# Side-chain swaps in a nanobody against a Streptomonospora DUF1707 protein

The target was a DUF1707 domain-containing protein from Streptomonospora.

Target sequence: MEQPPTPGPRKRVSDAEREETAKHLGDAFAEGRLDLEEFDRRNTAAHEAVFDDELRDLVTDLPAPGEGAATPHRRSPAVEEDVVELFTEMATLRRRGDWAVPRRLRVSSRYGGVRLDMGEATIRHPVVEIELAVHAAGTLLVLPEGATANVDELRTKYANVYSKVAAAPRSDAVHFVVRGETYAGSVRIRYARGRKR

Starting nanobody, numbered sequentially: QVQLQESGGGLVQAGGSLRLSCAASGSIDSDYEMTWYRQAPGKQREWVATMTAGGIAIYASSVEGRFTLSRDNAKNTVYLQMNSLKPEDTAVYYCNLFDWDGEYWGQGTQVTVSS

Modelled complex:
């Protein structure tokens, strides 16, 4: 009987090895290297893997952990296109008061919540783009009264998007475009209310 | 303002069951989500299950079929029934409430599953 060539011996993986691969995939998602659908697929496969080649195959197209040559979260904050990248691993990422909102804001979170209060913020752009890559934490966006927000390009898995703000852009108001992906953490968008104590 | 109290953790043998509770107090309307996360020593925090504001329960693949969420709206309490427990379920379990004012976290309750 003819046998196909066998790859080298396969070794069964430990729970620690599955978790390490899952961490690697989560980092790639937070860095924007995987979209939500691909992350969900690979993360599920990592938790179900039995053999070392199964885990290895899930990350072969990604940089090794800690290899930063192409990671987007290491961008300079003073980018010419008024793009700001915010990252948190564990702590809640908060902005409130009179802060300057850039034209494009990229927010990545591994496990920390995100709370961006733009009710008193300085906004100099007619359109603000907010790109989310948030894992296992909630995102609250508080917009100035009268603003509008489009969420059609925001994708979620095991989570919901709740918006209490008008969707259609208006020529006399700031329009927010919220996009990207969240996993296991909902997004809530509302208007600022009067003064808070 | 909102305070969360987890309870129900403890030591159990593999194959056993535990029921966790997360009770929310303070000024809460019914439009909130409650989520269970867990974290074992030296590992990253893992999502376990979410009870959505609409009453839909969703689960991580690692626990689906073994864990069940239920909600008592009158008590603002979410329960996590954990059956067929494995040593891999050993962790501190954290309750999270997410509403229109932000996120709130409990202090955590230890679950230890011995083989």
């Amino acid at each position: 009987m003819e046998q196909p060539p066998t790859p080298g011996p396969r070794k069964r993986v430990s729970d620690a090895e599955r978790e390490e691969t899952a961490k690697h995939l989560g980092d790639a998602f937070a860095e924007g290297r995987l979209d939500l659908e691909e992350f969900d697929r690979r993360n599920t496969a990592a938790h179900e893997a039995v053999f070392d080649d199964e885990l290895r195959d899930l990350v072969t197209d990604l940089p090794a952990p800690g290899e930063g040559a192409a990671t987007p979260h290491r961008r300079s904050p003073a980018v010419e296109e008024d793009v700001v990248e915010l990252f948190t691993e564990m702590a809640t990422l908060r902005r409130r008061g009179d802060w300057a909102v850039p034209r494009r804001l990229r927010v990545s979170s591994r496990y920390g919540g995100v709370r961006l209060d733009m009710g008193e913020a300085t906004i100099r752009h007619p359109v603000v783009e907010i790109e989310l890559a948030v894992h296992a934490a909630g995102t609250l966006l508080v917009l100035p009264e009268g603003a509008t927000a489009n969420v059609d390009e925001l994708r979620t898995k095991y989570a919901n998007v709740y918006s209490k703000v008008a969707a259609a852009p208006r020529s006399d108001a700031v329009h927010f475009v919220v996009r990207g992906e969240t996993y296991a953490g909902s997004v809530r968008i509302r208007y600022a209310r009067g003064r808070k104590r | 303002q909102v305070q969360l109290q987890e309870s129900g953790g403890g030591l159990v043998q593999a194959g056993g069951s535990l029921r966790l509770s997360c009770a929310a107090s303070g000024s809460i309307d019914s439009d909130y989500e409650m989520t269970w996360y867990r974290q074992a020593p030296g590992k990253q925090r893992e999502w376990v299950a979410t009870m959505t504001a609409g009453g839909i329960a969703i689960y991580a693949s690692s626990v689906e079929g073994r864990f069940t969420l239920s909600r008592d709206n009158a008590k603002n309490t979410v329960y996590l029934q954990m059956n067929s427990l494995k040593p891999e379920d050993t962790a501190v379990y954290y309750c999270n409430l997410f509403d229109w004012d932000g996120e709130y976290w409990g202090q955590g309750t230890q679950v230890t599953v011995s083989s």

All structures and binding effects described here were computed, not measured.

## I58->N

Swapping I58 in the binder's CDR2 for asparagine increased predicted affinity. Isoleucine had only rested against target Y158, whereas asparagine kept that contact and added a hydrogen bond to the Y158 backbone, a plausible source of the gain. This variant became the working design.

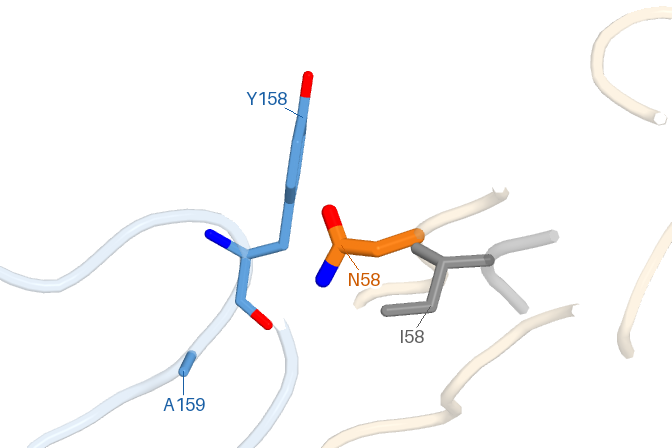
I58->N beside target Y158 and A159, with the old side chain gray, the new one orange and target residues blue. The close-ups each come from a single predicted structure, whose polar contacts are dashed; some don't hold up in repeat predictions, and the text doesn't count them.

## D101->N

Predicted affinity held steady with D101->N in CDR3. The aspartate's salt bridge to target R193 became a neutral hydrogen bond, suggesting that the charge contributed little. The swap was not kept.

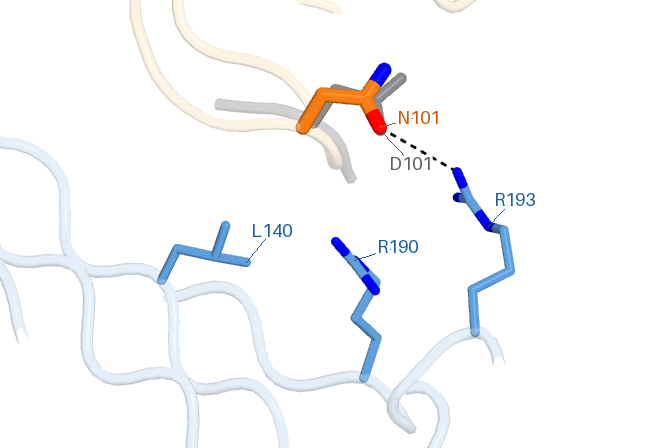
D101->N near target L140, R190 and R193.

## N58->W/W100->F

Together, N58->W and W100->F increased predicted affinity and were carried forward. Binder W58 gave up the hydrogen bond but spread across target Y158 and A159. In CDR3, F100 reproduced the tryptophan's packing on target Y162, K164, R188, I189 and R190, and its backbone hydrogen bond to R190. Broader packing at 58 may have helped, but neither swap was tested alone.

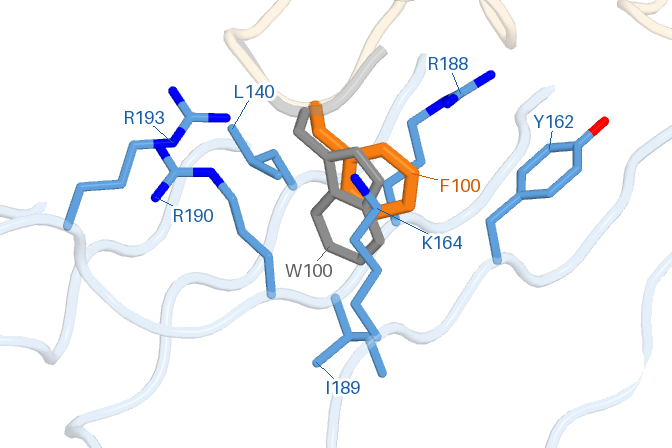
W100->F among target Y162, K164, R188, I189 and R190.

## E33->D/F100->D

The E33->D/F100->D variant left predicted affinity about the same and was set aside. In CDR1, D33 preserved the glutamate's hydrogen bonds to target Y162 and S186 and added a salt bridge to R188. Binder D100 lost most of the ring's packing but paired with target K164 and R188, while binder D31 also reached K164. Charge pairing may have offset the lost packing.

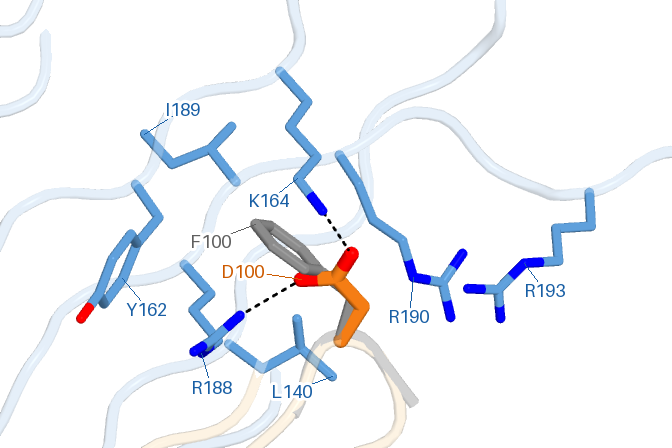
F100->D near target Y162, K164, R188 and R190.

## E33->D/F100->Q

Predicted affinity decreased with E33->D/F100->Q, so the working design stood. Binder D33 behaved as before, but Q100 retained only contact with target K164 and the backbone bond to R190. Differing from the previous variant only at 100, this one suggested that a neutral amide compensated for the ring less well than an acid on this basic surface.

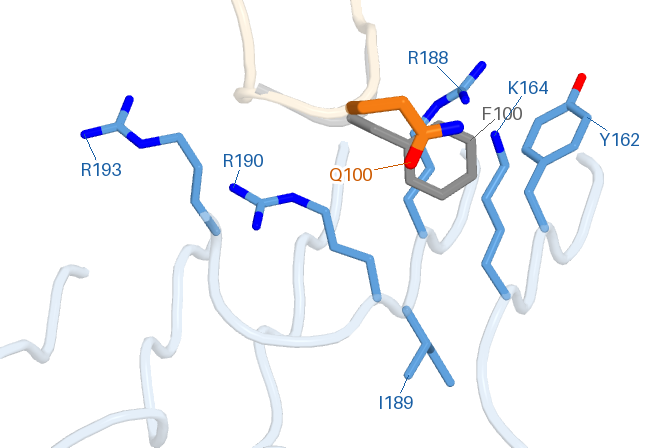
F100->Q near target Y162, K164, R188 and R190.

## E33->Q/D99->Y

Combining E33->Q with D99->Y in CDR3 sharply decreased predicted affinity, and the pair was rejected. Binder E33 had hydrogen-bonded to target Y162 and S186, while D99 had only grazed R188. The variant could not be placed reliably on the target, leaving its contacts unknown and the effects of the swaps inseparable.

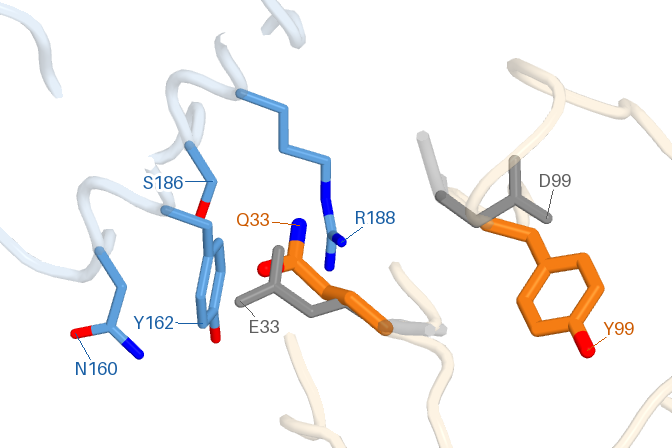
E33->Q/D99->Y laid onto the earlier design's pose, near target N160, Y162, S186 and R188.

## D101->N

Repeated on the current working design, D101->N again made no appreciable difference to predicted affinity and was not adopted. The backbone bond to target R115 survived, and the salt bridge to R193 again became a hydrogen bond. Binder E46 also moved away from the like-charged target E19, without evident benefit.

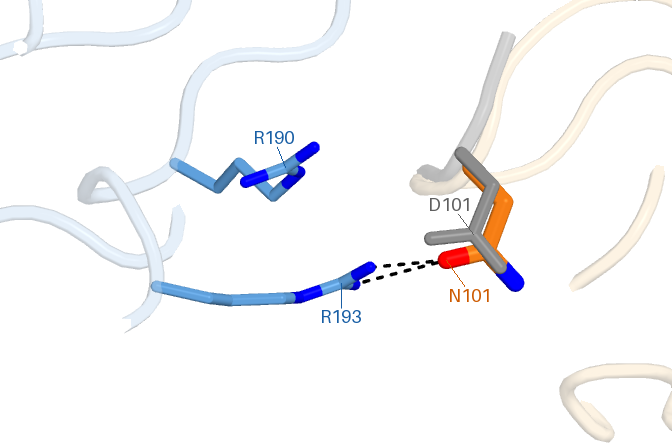
D101->N beside target R190 and R193.

## E33->I

A large decrease in predicted affinity followed E33->I, which was discarded. Isoleucine could not replace the hydrogen bonds to target Y162 and S186, and only brushed S186 and R188. Binder F98 and E103 also lost hydrogen bonds to target R188 and G138, respectively, and F100 left I189. The glutamate's polar tip thus appeared to help seat CDR3 as well.

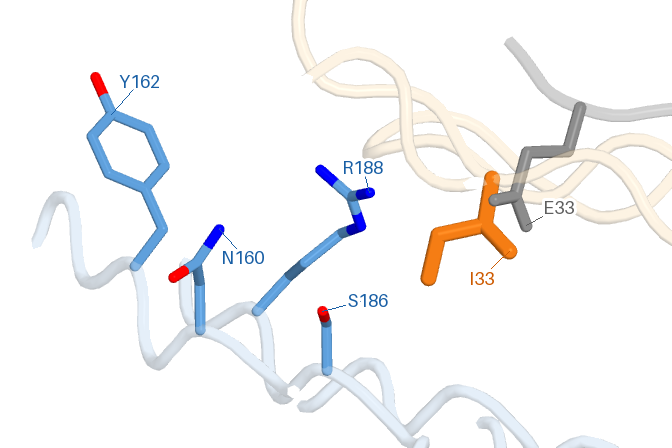
E33->I near target N160, Y162, S186 and R188.

## F100->G/D101->G

The double swap F100->G/D101->G increased predicted affinity and became the working design. The ring's packing and the salt bridge to target R193 disappeared, but both backbone hydrogen bonds, to R190 and R115, remained. Elsewhere, binder D29 gained a salt bridge to target R193, D31 gained one to K164, and the A53 backbone bonded to Y162. A smaller, more flexible CDR3 may have let the other loops settle closer.

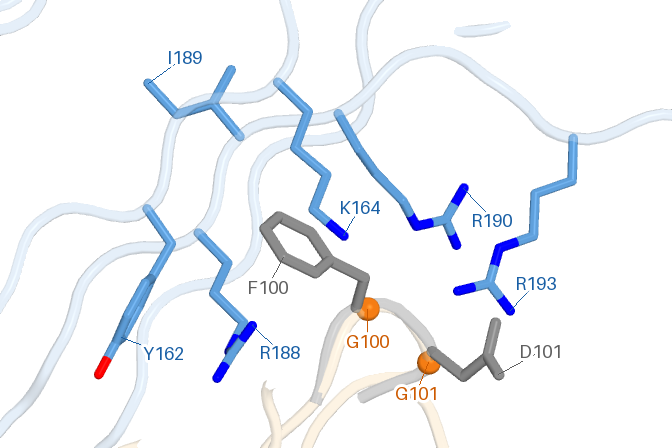
F100->G/D101->G near target Y162, K164, R188, R190 and R193.

## G101->D

Restoring the aspartate with G101->D decreased predicted affinity, so glycine stayed. Binder D101 kept the backbone bond to target R115 and formed salt bridges with R190, R193 and K196. These attractive contacts did not explain the decrease, but the comparison showed that glycine at 101 itself contributed when G100 was present.

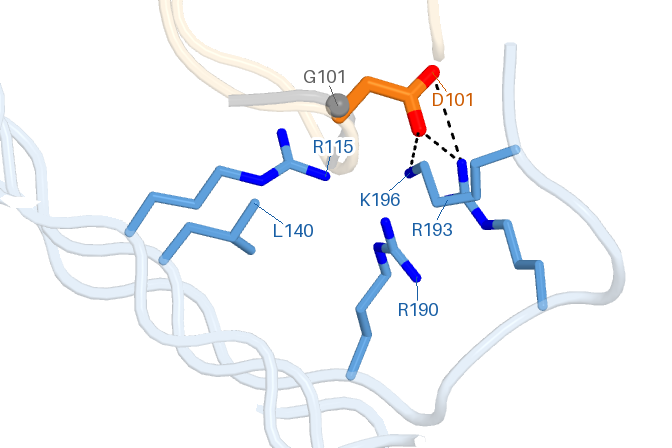
G101->D near target R115, R190, R193 and K196.

## D99->E/G100->R

With D99->E/G100->R, predicted affinity decreased steeply, and neither swap was retained. Binder E99, like the aspartate, scarcely met target R188. Binder R100 kept the backbone bond and lay against target R190, while D29 lost its salt bridge to R193. An added positive charge among target arginines was a plausible cause, though it was not isolated.

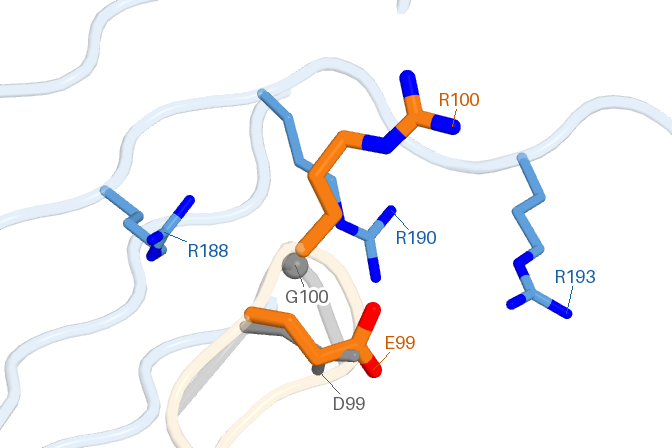
D99->E/G100->R near target R188, R190 and R193.

## F98->V

The CDR3 swap F98->V greatly decreased predicted affinity and was dropped. Phenylalanine had covered target G138, T139, L140, S186 and R188, with its backbone bonded to R188. No dependable binding pose emerged with valine, which was probably too short to fill the space left by the ring.

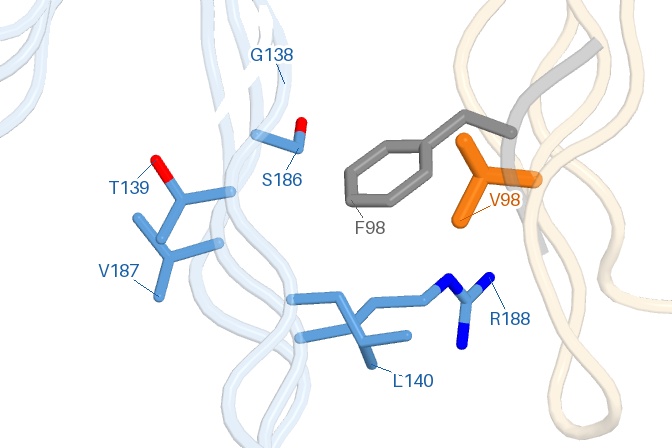
F98->V near target G138, T139, L140, S186 and R188.

## E103->Y

Predicted affinity also decreased strongly with E103->Y in CDR3, so glutamate remained. It had hydrogen-bonded to the backbone of target G138, whereas tyrosine bonded to the backbones of G113 and V114. Meanwhile, binder D29 lost target R193, W58 lost N160, and G101 lost R115. Accommodating the bulky ring may have shifted the whole nanobody.

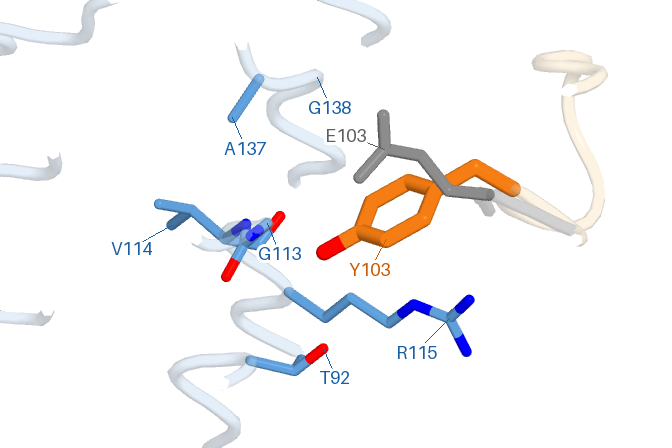
E103->Y near target G113, V114, R115 and G138.

## D99->F/G100->N

The pair D99->F/G100->N decreased predicted affinity and was not kept. Binder F99 remained marginal to the interface, while N100 added contact with target K164 and a hydrogen bond to R188. However, the salt bridges from binder D29 and D31 to target R193 and K164 vanished, as did the bond from G101 to R115. These losses apparently outweighed the local gains.

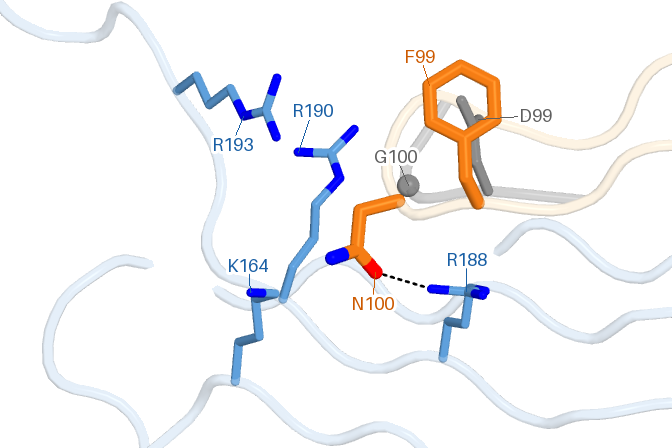
D99->F/G100->N near target K164, R188, R190 and R193.

## D29->N

On its own, D29->N in CDR1 caused a large decrease in predicted affinity and was rejected. Aspartate had paired with target R193, but the similarly sized asparagine held no lasting contact. Unlike at position 101, the charge itself seemed important here.

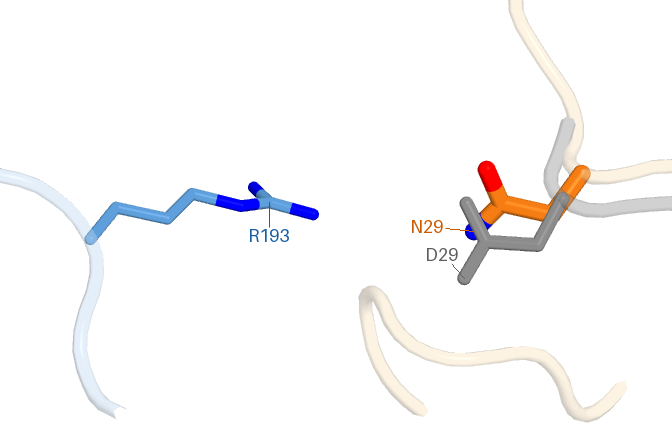
D29->N beside target R193.

## W58->M/D99->F

Predicted affinity decreased markedly for W58->M/D99->F, leaving the working design unchanged. Tryptophan had spanned target Y158, A159 and N160, but methionine reached only Y158, and binder F99 again hardly engaged R188. In the framework, Y37 gained a bond to the target A184 backbone and E88 left the like-charged D15. Reduced packing at 58 probably contributed, although D99->F could have shared the cost.

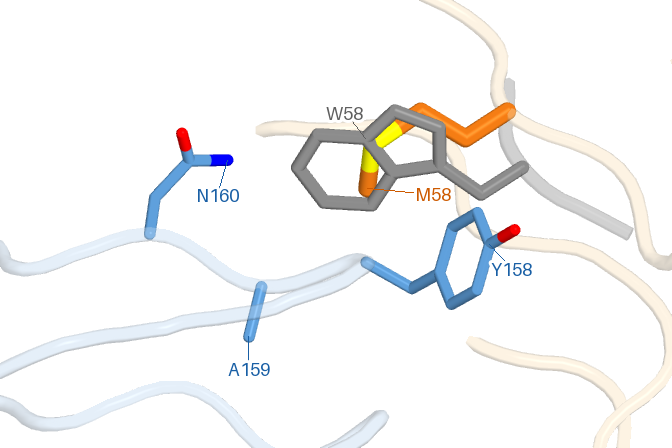
W58->M beside target Y158, A159 and N160.

## T52->S

The CDR2 swap T52->S had essentially no effect on predicted affinity and was not adopted. Both side chains only skimmed target N160 and Y162, so threonine's extra methyl group seemed dispensable.

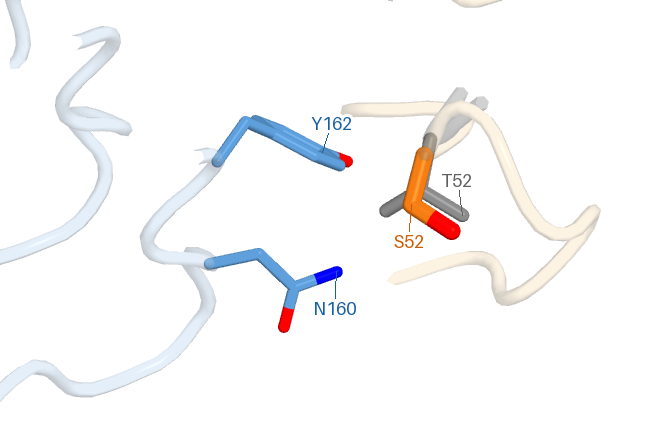
T52->S near target N160 and Y162.

## D31->S

Replacing binder D31 with serine decreased predicted affinity, and the aspartate was retained. The backbone bond to target R188 persisted, but the salt bridges to K164 and R188 were lost, along with that between binder D29 and target R193. The CDR1 acids appeared to support each other.

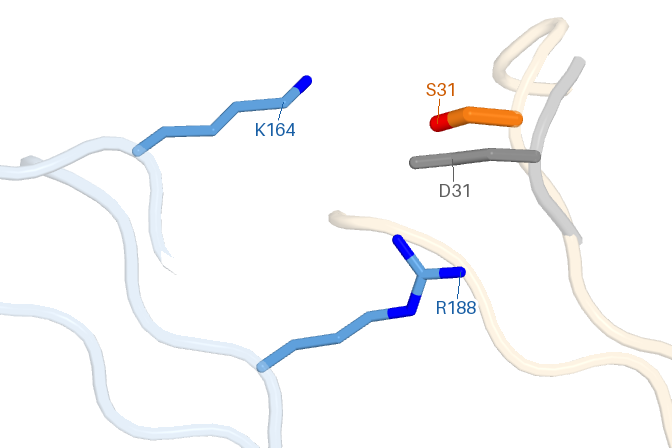
D31->S beside target K164 and R188.

## The resulting design and the target's preferences

The best design carried I58->W/W100->G/D101->G. Its predicted affinity was greatly increased over the start, and its interface was modelled with confidence.

Final nanobody: QVQLQESGGGLVQAGGSLRLSCAASGSIDSDYEMTWYRQAPGKQREWVATMTAGGIAWYASSVEGRFTLSRDNAKNTVYLQMNSLKPEDTAVYYCNLFDGGGEYWGQGTQVTVSS

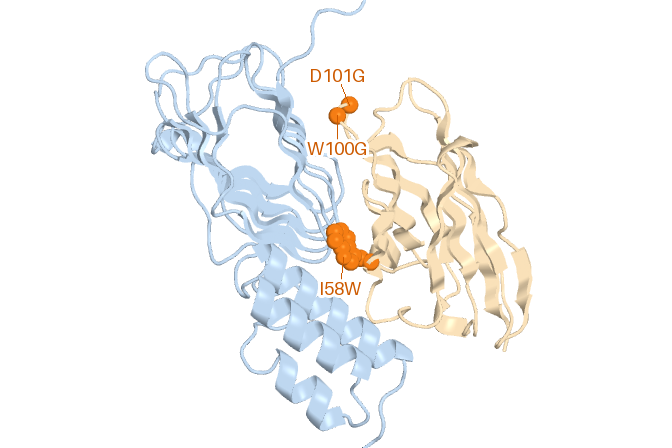
The final complex, with the target pale blue, the binder pale orange and side chains that differ from the start as orange spheres.

The predictions favored acids at binder positions 29 and 31, facing target R193, K164 and R188, and a hydrogen-bonding acid at 33, facing Y162 and S186. They favored large aromatic side chains at two sites: binder F98 over target G138 to L140 and R188, and W58 across Y158 to N160. Glycines at binder 100 and 101 did best, keeping backbone bonds to target R190 and R115, while glutamate at 103 suited the backbone of G138. Position 52 tolerated serine, and 99 was never changed alone.

The changes to avoid, by these predictions, were neutralizing the CDR1 acids, shrinking the aromatic at 98 and probably that at 58, putting tyrosine at 103, and restoring side chains to the glycine pair. Additional local contacts, even salt bridges, did not reliably increase predicted affinity, and they often came with losses elsewhere in the interface.